# Side-chain replacements in a minibinder against an NAD(P)-dependent oxidoreductase from Mycobacteriales

Target sequence: MTFTRHSVSFLGLGDMGSVLARTAMNAGHPTLVWNRTAARTAALVEEGATAAADPAQALDADLIVVCLFDQASVHEVLDPVVHRLAGRRLVNLTTTSPNGARELARWAASHGAEYLDGGIMATPEMIATPQSAILYSGSATAFEEHRELLELWGATEFFGDDVKTGLRVAGV

Starting binder: MSQEEKRKLLRFLLKHERQLRGILKSMADGYADIERNSSPEAVERYLEIFFGLLPAYRATREQIRKVRAQM

All structures and binding outcomes here are computer predictions, not measurements.

## Step 1: Q19L + I34V + L53R

In the binder's first helix, Gln19 lay against target Thr123, and Ile34 against Phe159 and Lys164. Leu53, in the second helix, grazed target Met121, Met126 and Gln131. The interface after these replacements was predicted to be less stable, and they were dropped. The variant could not be placed reliably. A charge near the methionines may have been unwelcome, but the three effects could not be separated.

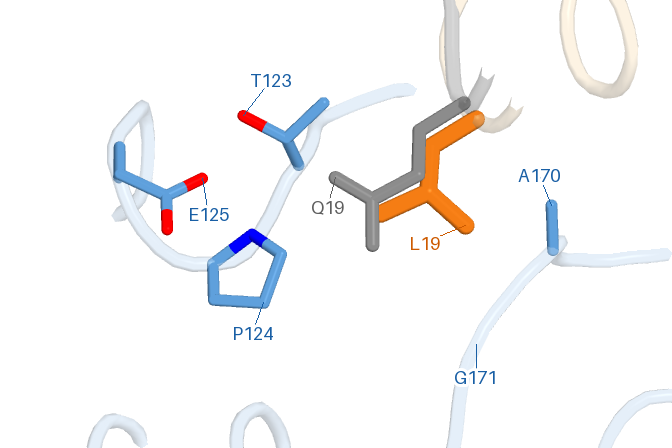
Q19L near target Thr123, Pro124 and Glu125, with the old side chain gray, the new one orange and target residues blue. The close-ups each come from a single predicted structure, whose polar contacts are dashed; the text follows the consensus of the predictions, so the two can differ.

## Step 2: I23A

Binder Ile23, in the first helix, rested on target Met121 and Ala122. The I23A change hurt predicted binding severely and was discarded. No dependable binding geometry emerged, probably because alanine was too small to cover this nonpolar patch.

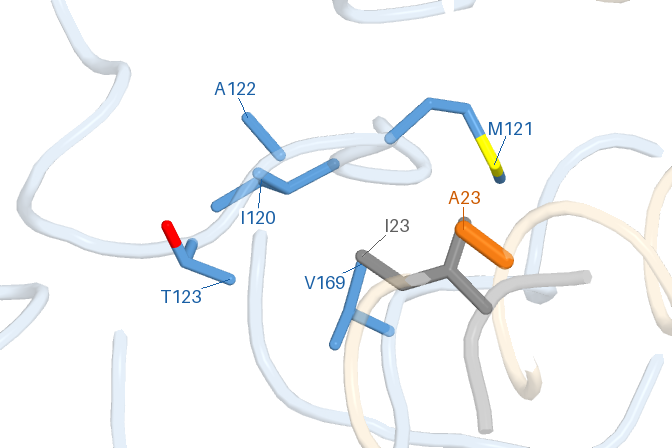
I23A beside target Met121 and Ala122.

## Step 3: F12L

Binder Phe12, earlier in that helix, leaned on target Glu125. Variant F12L had a computed affinity similar to that of the parent sequence and was not kept. Leucine made no lasting contact, suggesting that the ring had contributed little.

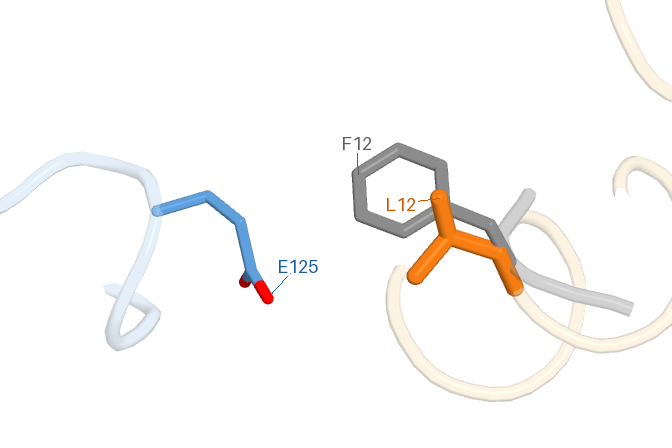
F12L near target Glu125.

## Step 4: L20I + Y46R

Binder Leu20 touched target Thr123, while Tyr46 in the second helix covered Leu135 and Phe159. Calculations indicated that this pair strongly disfavored complex formation, and it was rejected. The variant's placement was uncertain. Arginine would suit the hydrophobic patch poorly, although branching at position 20 may also have mattered.

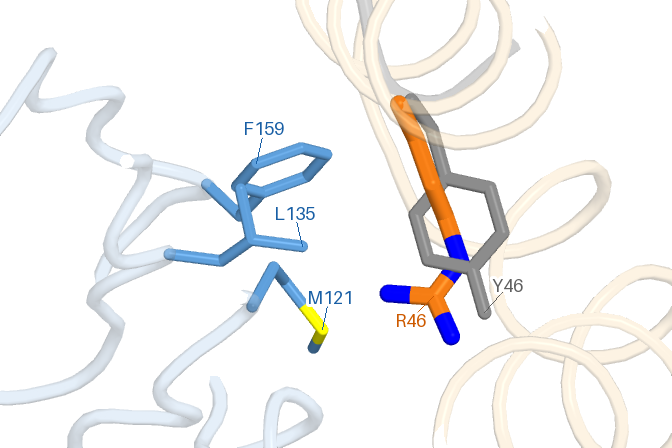
Y46R near target Met121, Leu135 and Phe159, with the variant superimposed on the parent's pose.

## Step 5: A42Q

Binder Ala42, in the second helix, sat against target Phe159. With A42Q, predicted binding improved greatly, and the variant became the parent sequence. Glutamine preserved that contact and added a hydrogen bond to the backbone of target Phe158. Its length and amide probably let it reach a polar group on the strand that alanine could not engage.

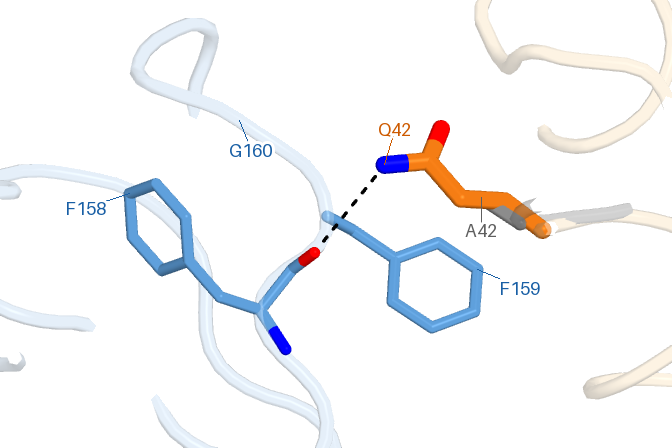
A42Q beside target Phe158, Phe159 and Gly160.

## Step 6: K15R + H16N + Q19I

In the first helix, binder Lys15 formed a salt bridge with target Asp15. His16 hydrogen-bonded to target Thr123 and touched Met126, and Gln19 also met Thr123. The modelled interface became more stable, and all three replacements were carried forward.

Arg15 bridged target Asp15 and Glu125 and lay against Pro124, while Asn16 and Ile19 both contacted Thr123. Arginine's broad charged group plausibly served two carboxylates better than lysine could, but no replacement was tested alone.

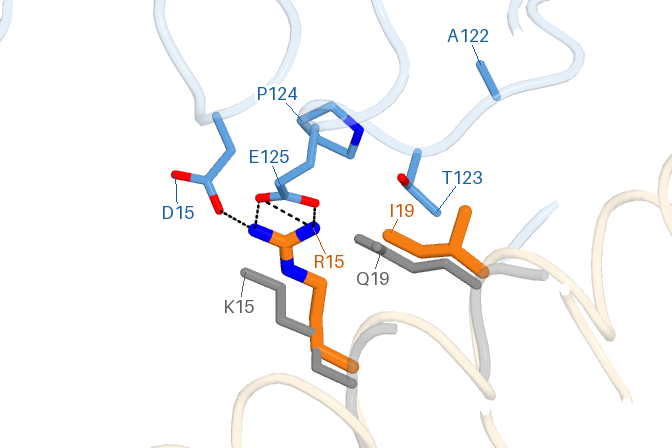
Q19I and K15R near target Asp15, Thr123, Pro124 and Glu125.

## Step 7: S26D + R45T

Binder Ser26, in the first helix, touched target Leu167 and hydrogen-bonded to the Arg168 backbone. Arg45, in the second, formed a salt bridge with target Glu157. The double change was predicted to hurt binding badly and was abandoned. The binder adopted another orientation, with Asp26 only brushing target Thr165 and Leu167, and Thr45 lacking a stable partner. Losing either polar anchor could have been responsible.

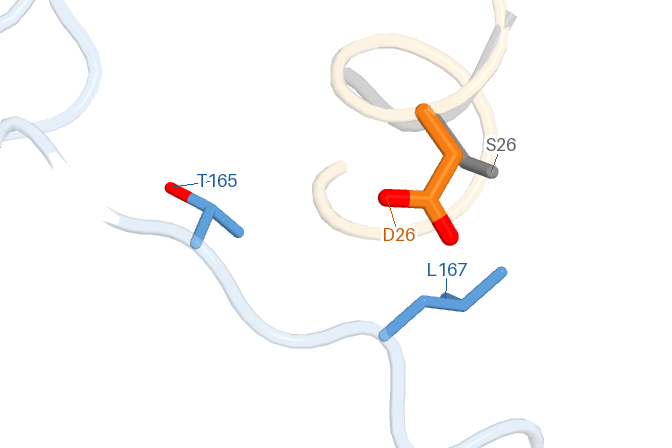
S26D near target Thr165 and Leu167, with the parent binder superimposed on the variant's pose.

## Step 8: D33E

Binder Asp33, late in the first helix, formed a salt bridge with target Arg102. Variant D33E had about the same predicted affinity, so the parent sequence stayed. Glu33 rested on target Thr165 instead. Binder Ile34 and Asn37 lost their contacts with Lys164, while Ile34 gained Leu167 and Ser38 gained Phe159. This end of the interface apparently tolerated alternative arrangements.

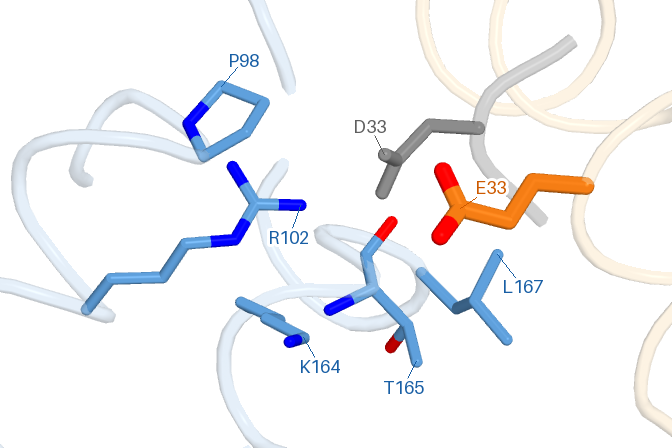
D33E near target Arg102, Lys164, Thr165 and Leu167.

## Step 9: R18Q + Y46E

Binder Arg18, in the first helix, scarcely reached target Ala170, whereas Tyr46 lay on Leu135 and Phe159. Calculations indicated that these replacements heavily disfavored the complex, and neither was retained. The binder shifted, and neither new residue held a target contact. As in step 4, exchanging the aromatic ring for a charge was the likelier cause, though again it was not isolated.

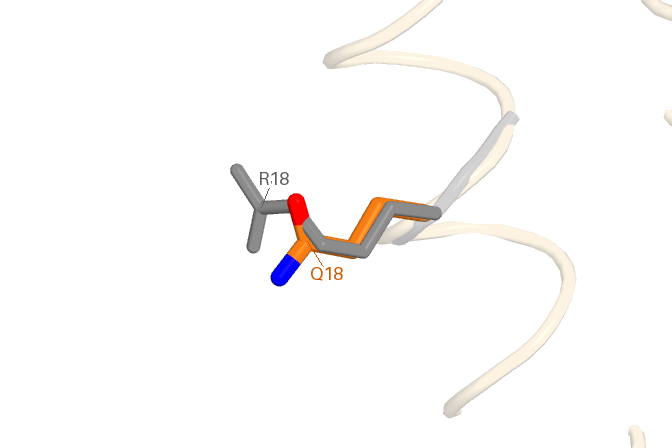
R18Q, with the parent binder superimposed on the variant's pose and no target residue close enough to draw.

## Step 10: R45K

Binder Arg45 packed against target Glu157 and paired with its charge. Predicted binding was essentially unaffected by R45K, and arginine remained. Lysine reproduced both interactions, suggesting that either long cation would serve. The contacts from binder Asp33 to target Arg102 and from Asn37 to the Lys164 backbone disappeared without evident cost.

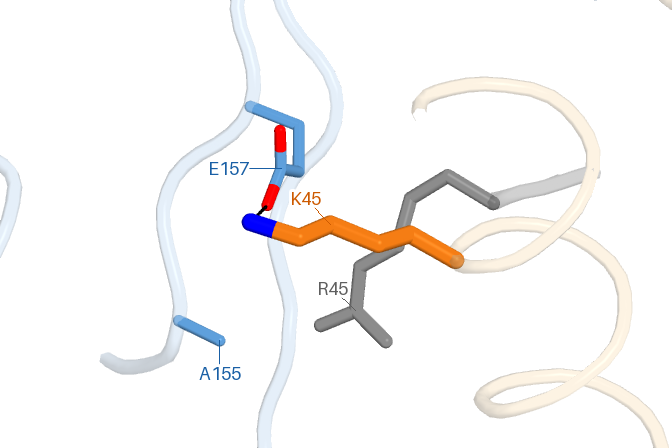
R45K beside target Ala155 and Glu157.

## Step 11: I19Y + Q42W

Binder Ile19 contacted target Thr123, and Gln42 contacted Phe159. The interface after these replacements was computed to be far less stable, and they were set aside. Tyr19 reached target Met16 and Pro124, and Trp42 spread across Leu135, Glu157 and Phe159. Broader contact thus brought no benefit; the rings may have been too bulky for a close fit.

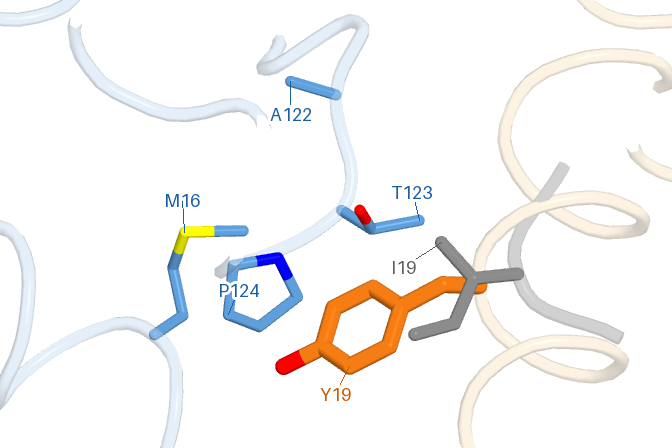
I19Y near target Met16, Ala122, Thr123 and Pro124.

## Step 12: F12T + S38H

Binder Phe12 lay against target Glu125, and Ser38, in the loop between the helices, skimmed Phe159 and Lys164. This change helped predicted binding and gave the new parent sequence.

Thr12 hardly touched target Glu125, while His38 settled against Phe159. Binder Asp33 lost its bridge to Arg102, and Ile34 and Asn37 released Lys164. Ring-to-ring packing by histidine was a plausible source of the gain, although the two replacements were not tested separately.

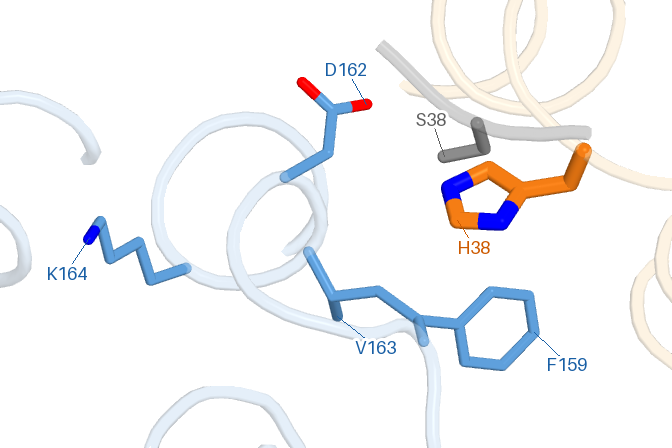
S38H near target Phe159, Asp162, Val163 and Lys164.

## Step 13: N16K + K25Y

Binder Asn16 now touched target Thr123 and hydrogen-bonded to Glu125; Lys25, further along the helix, had no persistent partner. The variant's predicted affinity was much lower, and it was dropped. Lys16 only grazed Thr123 and formed no salt bridge with Glu125, while Tyr25 remained unengaged. The lost hydrogen bond may have mattered, but an indirect effect of Tyr25 could not be excluded.

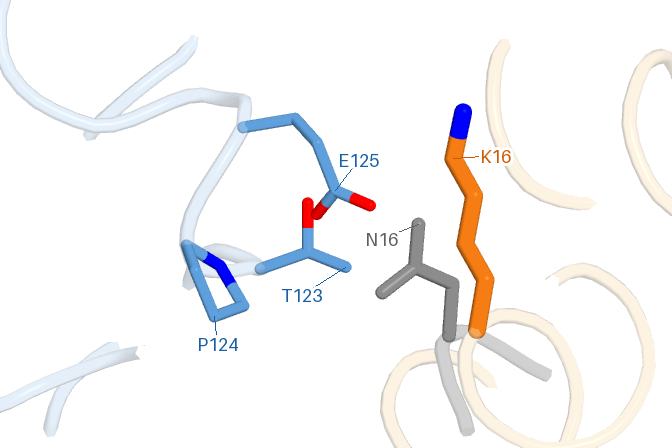
N16K near target Thr123, Pro124 and Glu125.

## Step 14: I19W + D29N

Binder Ile19 rested on target Thr123, while Asp29, in the same helix, made no regular contact. Calculations indicated that the pair disfavored complex formation, so the parent sequence stood. Trp19 touched target Met16, Pro124 and Val172 and hydrogen-bonded to the Ala122 backbone; Asn29 found no partner. These contacts did not explain the decline, although, like Tyr19, the large ring had left Thr123.

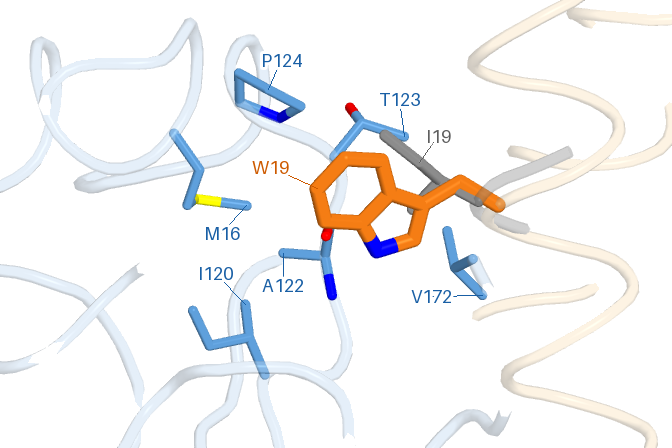
I19W near target Met16, Ala122, Thr123, Pro124 and Val172.

## Step 15: S26D

Binder Ser26 hydrogen-bonded to the backbone of target Arg168. With S26D alone, modelled binding was practically unchanged, and serine was kept. Aspartate lay against Arg168 and formed a salt bridge with it, apparently an even trade. This pointed to R45T as the main liability in step 7, although the parent sequence had since changed.

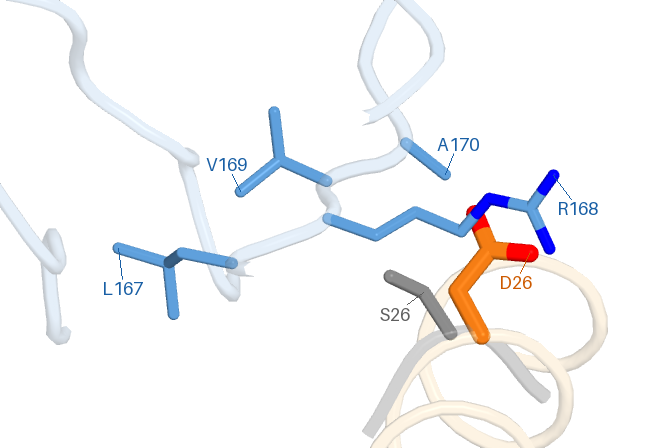
S26D beside target Leu167, Arg168 and Val169.

## The final design

The best design came from step 12 and carried F12T + K15R + H16N + Q19I + S38H + A42Q. Its interface was modelled with confidence, and its predicted binding far exceeded that of the starting binder.

Final binder: MSQEEKRKLLRTLLRNERILRGILKSMADGYADIERNHSPEQVERYLEIFFGLLPAYRATREQIRKVRAQM

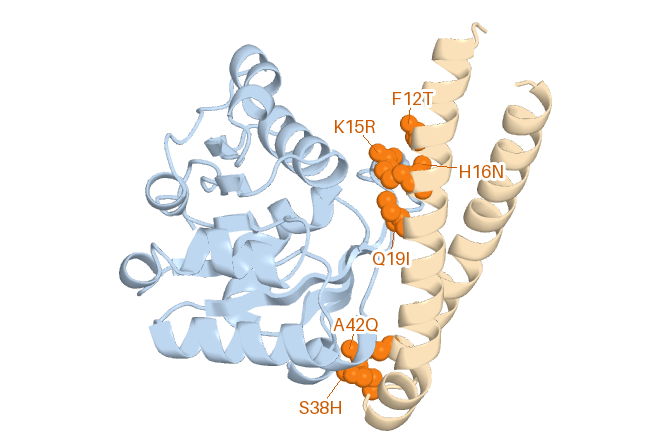
The final complex, with the target pale blue, the binder pale orange and side chains that differ from the start as orange spheres.

## What the target wants from a binder

The predictions favored a hydrophobic center: binder Ile23, Met27, Ile49 and Leu53 around target Met121, and Tyr46 over Leu135 and Phe159. Binder Ile34, His38 and Gln42 also gathered around Phe159, with glutamine able to reach the Phe158 backbone. Target Thr123 was covered by binder Asn16, Ile19 and Leu20.

Around this center, the predictions favored arginine at binder position 15 for target Asp15 and Glu125, a short amide at 16 for Glu125, and arginine or lysine at 45 for Glu157. Position 26 accepted serine or aspartate opposite target Arg168, while an aromatic ring at 12 and the salt bridge from 33 appeared dispensable.

The clearest thing to avoid was shrinking binder Ile23. On the less direct evidence of combined replacements, the predictions also argued against charge at 46, loss of the cation at 45, lysine at 16, and large aromatic rings at 19 or 42.